# Reshaping a helical minibinder against a peptidylprolyl isomerase

The target is a peptidylprolyl isomerase from Carboxylicivirga, and the site poses a mixed chemical problem. Most of it is a greasy surface of leucine, isoleucine, valine and alanine carried on helices, but glutamates are scattered through it, and one edge is lined with aromatic and polar side chains. A binder has to cover the greasy part closely without leaving the acidic groups unanswered. Peptidylprolyl isomerases catalyze the cis-trans isomerization of the peptide bond before proline. The structures and outcomes below are all computed: they are a prediction model's presumably reasonable estimates, and nothing here has been measured.

Target sequence: MKKLLFILSLALLTNLTVKSQATTQEIGLIGSILKSEVKVFFAQNMDLATNEAETFWEIYEAYEAELKPMSQQRIKFLQSIAENEGKMTEEELDKTIQQGIKITKKRTSLRAKYYKQMKKKLGIKVASQFYQIDGYINAHISASLHEGLPLIIPTED

Starting binder, a 65-residue minibinder: NSPLDPGTPEGRRRREIFALIAFIIVAIVYIIAARKSGDGNDEYIAALRSLVQWARDRIEELRAQ

In the starting model, helix 1 of the binder does most of the work. Its F18, I21, I24, I25, V26 and V29 lie along target residues such as I30, L34, L78, L145 and G148. Around this greasy strip, binder R49 pairs with target E26, K36 with E83, and R63 with E37. The N-terminal loop, through P3 and L4, reaches target F41, Y136 and H140.

1. Candidate 1 carries one change on helix 2, R49Q. It is predicted to weaken binding, and the parent sequence stays as it was. In the parent, R49 forms a salt bridge with target E26; Q49 makes no lasting contact with the target. The likely reason is charge, since glutamine is polar but neutral and cannot replace the ionic pairing.

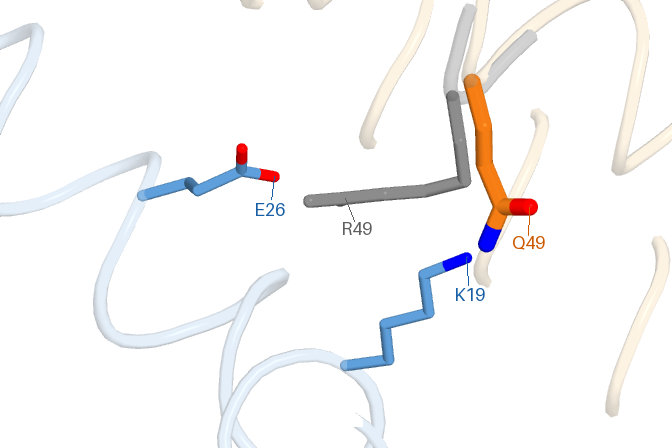
R49Q, with the old side chain in gray, the new one in orange and target residues K19 and E26 in blue. Each close-up shows one of several predicted models, with close polar atoms joined by dashes; only those that persist from model to model count as bonds in the text.

2. Candidate 2 combines three changes on helix 1, I25L/Y30D/A33E. The combination is strongly disfavored by the calculation and is not carried forward. In the parent, I25 lies against target L145, Y30 against A82, and A33 against A82 and E83. The model finds no placement of the variant that can be trusted, so its new contacts cannot be read. A plausible inference is that two added acids suit a surface containing E83 poorly, though the three changes are not separated.

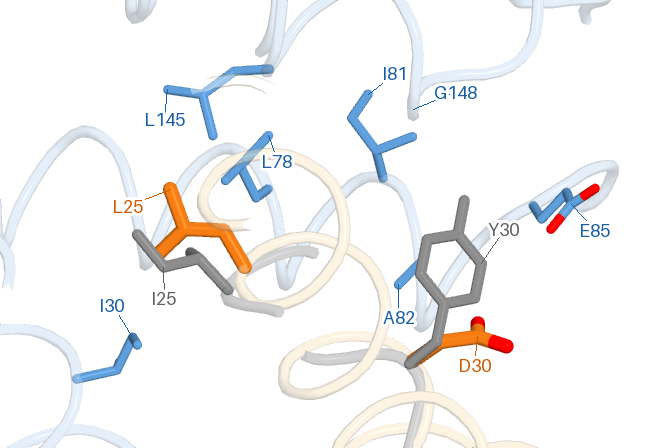
Y30D and I25L laid onto the earlier design's pose, near target residues L78, A82, E85 and L145.

3. Candidate 3 is F18L/A22R/A33V, again all on helix 1. It is predicted to be very harmful, and the parent sequence is kept. F18 had covered target L34, E37, H140 and I141, while the small A22 sat against S144 and L145. Once more the model offers no reliable pose. Arginine is much larger than alanine and carries a charge, which may not fit beside L145, but no single change can be blamed.

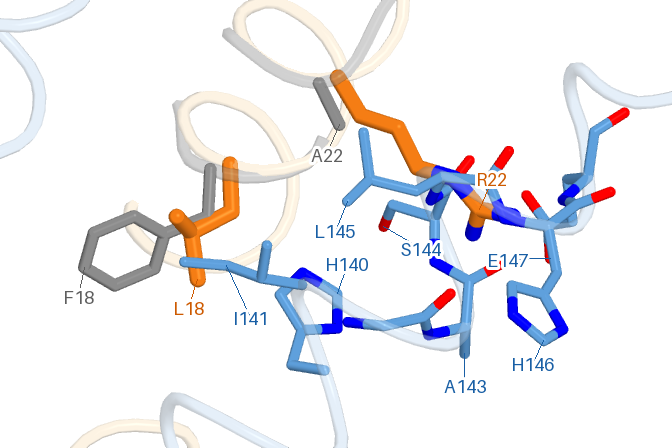
F18L and A22R laid onto the earlier design's pose, near target residues H140, I141, S144 and L145.

4. Candidate 4 has a single change near the start of helix 1, R14W. The modelled interface improves greatly, and this candidate becomes the parent sequence. R14 had touched target F41 and hydrogen-bonded to Q44. W14 keeps a hydrogen bond to Q44 and covers E37, V40 and F41 as well. The broad aromatic side chain probably suits this partly greasy patch better than a charged one. The pose also shifts: F18 gains I137 but gives up L34 and E37, and I21 trades I30 for E37.

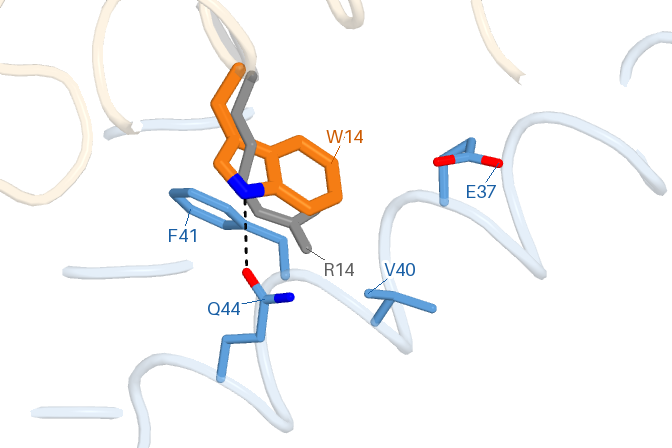
R14W beside target residues E37, V40, F41 and Q44.

5. Candidate 5 joins two changes on helix 1 to one on helix 2, I25L/A34L/Y44Q. It is predicted to weaken binding, so the parent still carries only R14W. I25 had rested on target I30 and L145; L25 keeps L145 and turns to I75 and L78 instead of I30. Positions 34 and 44 have no lasting target contact before or after. Elsewhere, I32 loses Q79 and I59 loses E37, while I21 and I24 gain I30. With gains and losses this mixed, the contacts do not settle the cause.

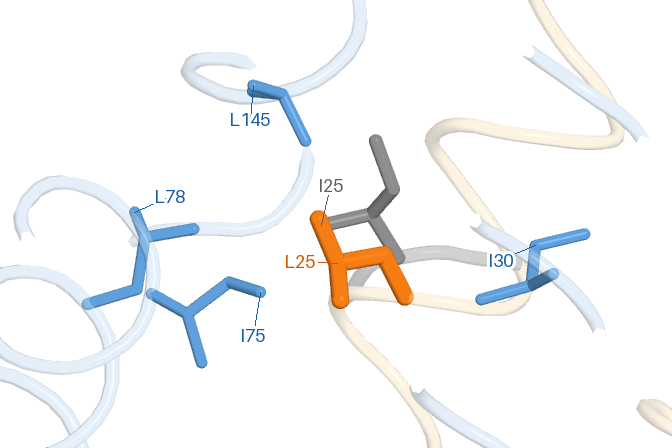
I25L beside target residues I30, I75, L78 and L145.

6. Candidate 6 places A22W/F23W/I31K on helix 1. This set is strongly disfavored by the calculation and is dropped. A22 is a small residue against target S144 and L145, F23 has no steady target contact, and I31 only grazes E26. The variant has no dependable modelled pose. Tryptophan is far bulkier than alanine, so crowding at position 22 is a reasonable suspicion, but the combination leaves it untested.

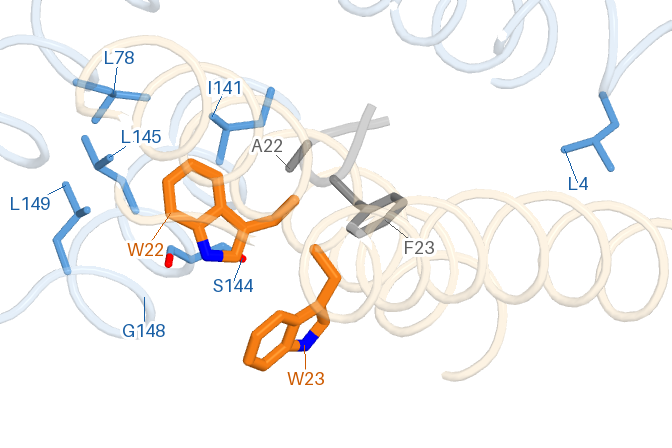
A22W and F23W near target residues L78, I141, S144, L145 and G148.

7. Candidate 7 is the single change V29M, midway along helix 1. It is predicted to be severely harmful, and the parent sequence does not change. Both V29 and M29 lie against target L78 and Q79, so the direct contacts survive. What disappears is the neighboring contact between binder Y30 and target A82. The longer, more flexible methionine may disturb the local fit, yet the listed contacts alone hardly account for so large a drop.

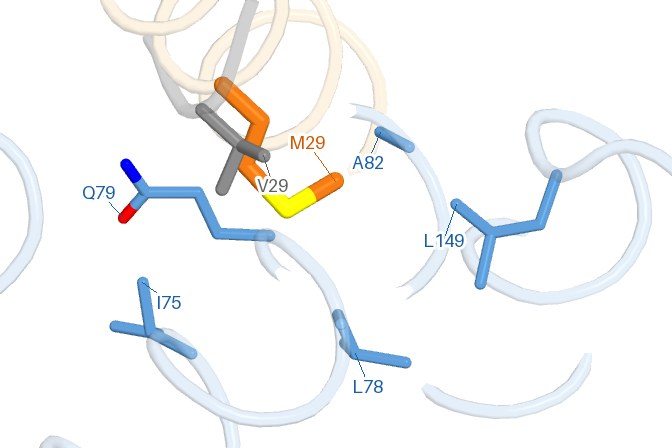
V29M beside target residues I75, L78, Q79 and A82.

8. Candidate 8 swaps a charged residue for a greasy one on helix 1, E16M. The modelled interface deteriorates, and the change is not kept. Neither E16 nor M16 has a lasting contact with the target, and no other contact is seen to change. The interface therefore offers no explanation, and the cause remains open.

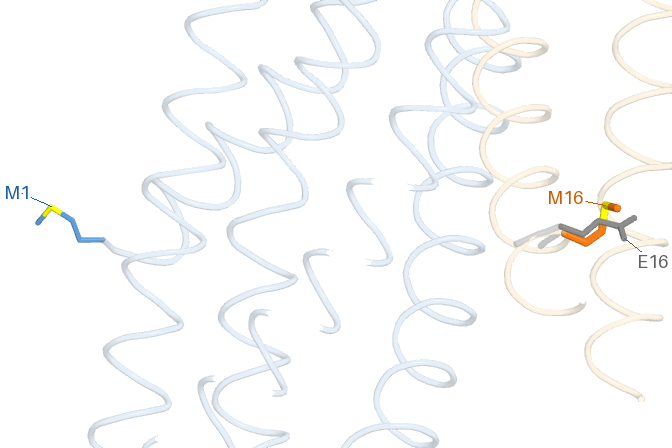
E16M, with target residue M1 drawn.

9. Candidate 9 combines F18I/F23L on helix 1 with R49K on helix 2. It is predicted to weaken binding severely, leaving the parent as it was. F18 had touched target F41, I137 and I141; I18 keeps the last two, adds H140 and loses F41. K49 retains a positive charge but makes no steady contact with E26, so the salt bridge of R49 is gone. W14 also loses E37, R15 loses H140 and I32 loses T23. Losing an aromatic side chain at position 18 may contribute, but the three changes cannot be ranked.

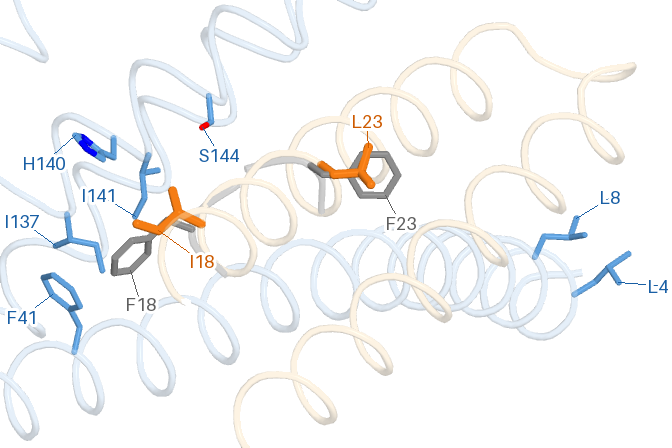
F18I and F23L near target residues F41, I137, H140 and I141.

10. Candidate 10 makes one change on helix 2, W54E. It is predicted to be harmless, neither helping nor hurting, and the parent sequence is retained. W54 has no lasting target contact, and neither does E54. A swap from a large aromatic to a charged residue is easier to accept where the target is not directly engaged.

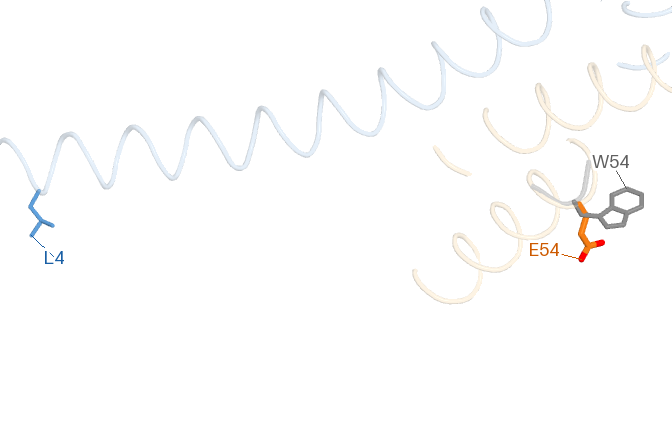
W54E, with target residue L4 drawn.

11. Candidate 11 brings together N1S/P3G in the N-terminal loop and S37K at the end of helix 1. It is favored by the calculation, by a clear margin, and becomes the new parent sequence. P3 had lain against target F41, N45 and Y136; G3 instead makes a hydrogen bond to N45 through its backbone. K37 forms a salt bridge with target E85, where S37 had no steady contact. Position 1 touches nothing lasting in either version. Nearby, L4 gains N45 and I133 but loses H140, F18 gains Y136, and I17 and R63 no longer lie against E37. Opposite charges at K37 and E85 offer one possible benefit, though the improvement belongs to the set.

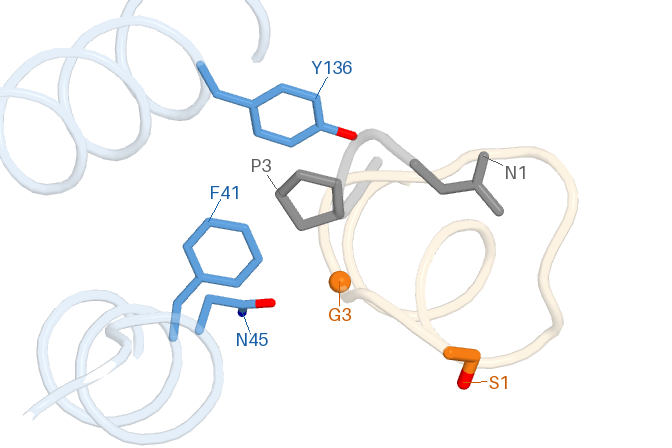
P3G and N1S near target residues F41, N45 and Y136.

12. Candidate 12 is the loop change S2N. It makes no real difference to the prediction, and the parent sequence stands. S2 has only a slight contact with target N45, and N2 has the same. I17 and R63 again lie against target E37, without a predicted benefit. Serine and asparagine are both small, uncharged polar residues, which fits the neutral result.

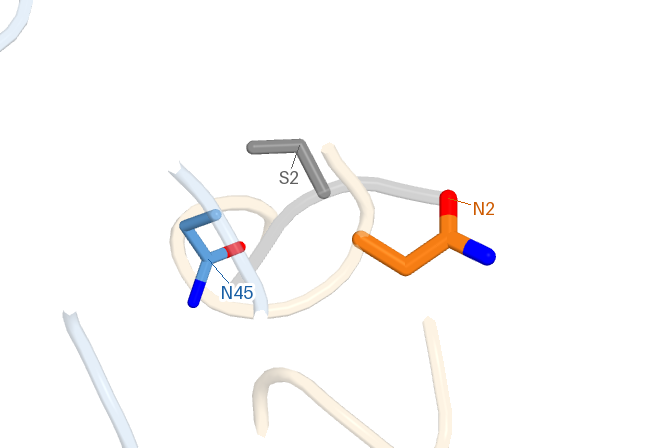
S2N beside target residue N45.

13. Candidate 13 carries R56Q on helix 2. The calculation rates it level with the parent sequence, which is kept. R56 and Q56 both lie against target L29 and I33. The positive charge therefore seems unnecessary here, presumably because these two partners are uncharged. New contacts from F23 to target L8, and from K37 to L16 and T17, bring no visible gain.

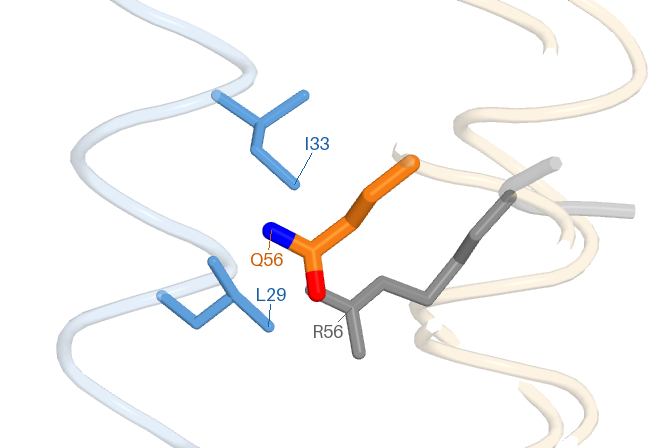
R56Q beside target residues L29 and I33.

14. Candidate 14 is S2N/A33V/R56Q. Taken together, the changes are predicted to be harmless, and the parent is not replaced. N2 and Q56 keep the contacts of the residues they replace. V33 still touches target E83 but no longer A82. K36 loses its packing against E83, and K37 loses its salt bridge with E85, yet the prediction holds level. That pairing may therefore matter less than its charges suggest.

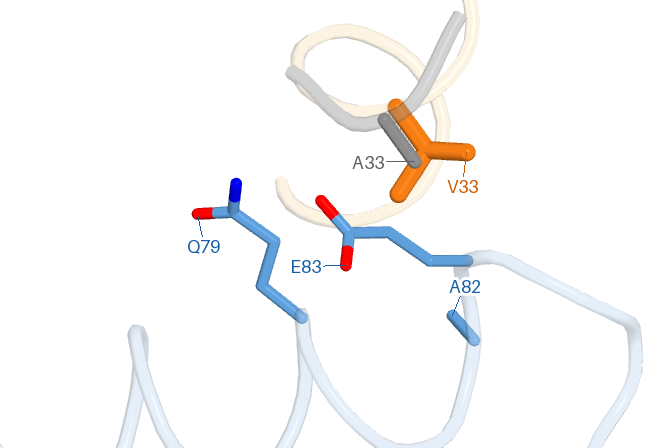
A33V beside target residues Q79, A82 and E83.

15. Candidate 15 has one change on helix 2, A47R. Predicted binding is essentially unchanged, and the parent sequence remains in place. Neither A47 nor R47 has a steady contact with the target. Added size and charge appear tolerable here, probably because the side chain does not meet the target surface.

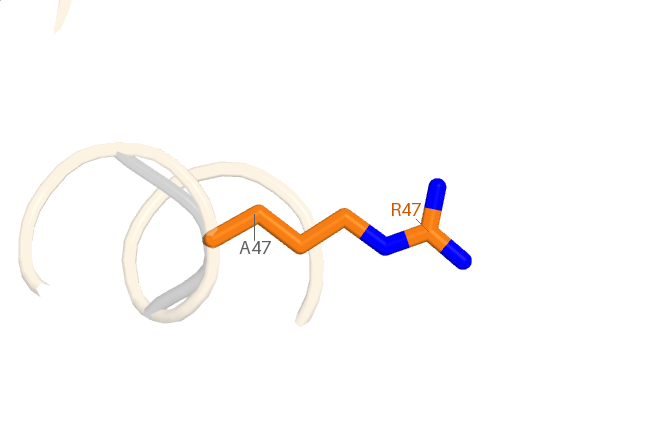
A47R, with no target residue close enough to be drawn.

16. Candidate 16 returns to the N-terminal loop with S2L. It is predicted to be highly harmful and is discarded. L2 exchanges a slight contact with target N45 for fuller ones with Q132 and Y136. In return, L4 loses N45 and I133 while regaining H140, and F18 loses Y136. I17 and R63 also regain E37. A greasy side chain at position 2 seems to draw the loop into a less favorable arrangement, even though it touches more of the target itself.

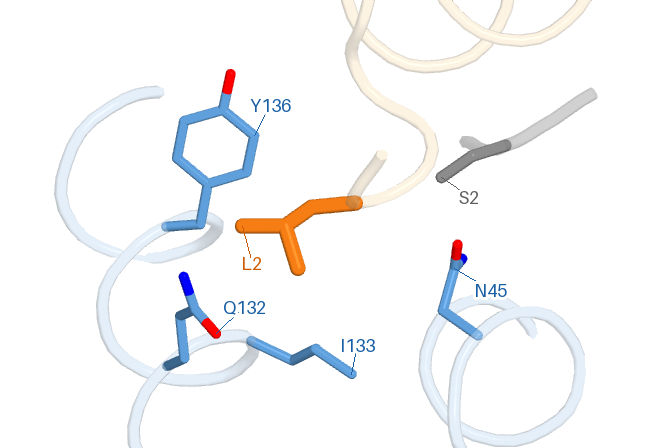
S2L, with the old binder laid onto the new pose, near target residues N45, Q132, I133 and Y136.

17. Candidate 17 pairs A33L on helix 1 with R49E/V52L on helix 2. The modelled interface deteriorates, and the parent sequence is unchanged. L33 keeps target A82 and E83, and L52 gains a firmer contact with L29. E49, however, puts a negative charge near target E26 where R49 had formed a salt bridge. R35 now pairs with E26 but loses K19, while I32 loses Q79 and K36 its packing against E83. Repulsion between like charges is a likely contributor, though not an isolated one.

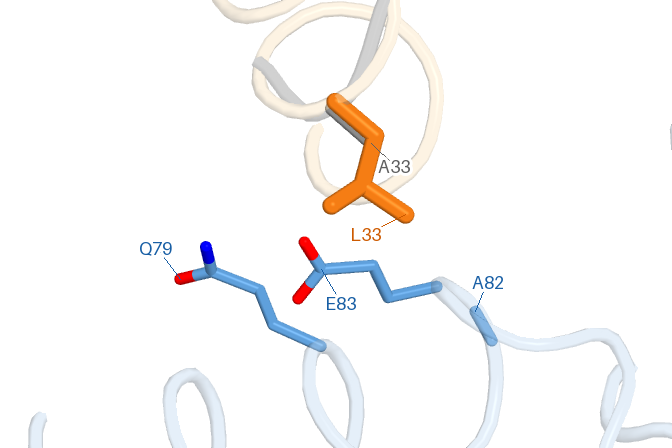
A33L, with the old binder laid onto the new pose, near target residues Q79, A82 and E83.

The best design overall is candidate 11, which joins N1S/P3G/S37K to the earlier R14W. It is predicted to be far better than the starting binder, and its modelled interface is confident.

Final sequence: SSGLDPGTPEGRRWREIFALIAFIIVAIVYIIAARKKGDGNDEYIAALRSLVQWARDRIEELRAQ

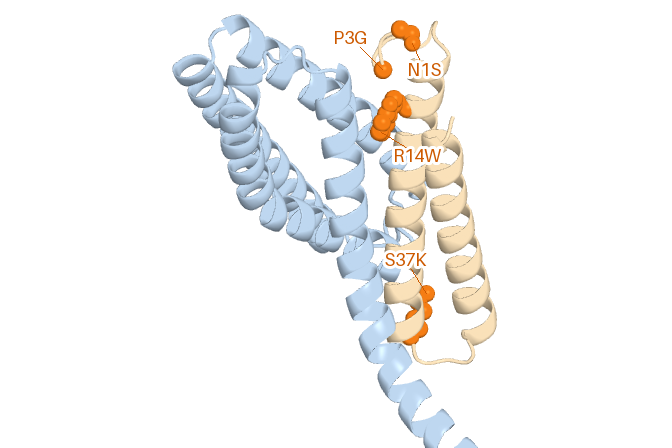
The whole final complex, with the target in pale blue, the binder in pale orange and the side chains that differ from the start as orange spheres.

What this target wants, as far as the predictions show, is a closely fitted greasy helix with a few well-placed charges. Position 14 favors tryptophan, which covers target E37, V40 and F41 while keeping a hydrogen bond to Q44; this is the clearest lesson, because the change was tried alone. Position 18 appears to favor phenylalanine, since leucine and isoleucine both occur in strongly disfavored sets. Position 29 favors valine over methionine.

Alanine is the safer choice at position 22 and isoleucine at 25, although their replacements were tried only in combinations. Position 33 accepts valine in one neutral set, so alanine is not strictly required there. At position 49, arginine is favored for its pairing with target E26: glutamine alone is worse, and lysine and glutamate both appear in losing sets.

In the loop, position 2 suits a small polar residue and not leucine. Glycine at 3 and lysine at 37 belong to a favored set, but their separate value is unknown. Positions 47, 54 and 56 tolerate the changes tried. The main things to avoid are losing the charge partner of E26, altering the tightly packed face of helix 1 without care, and assuming that more contacts mean stronger predicted binding.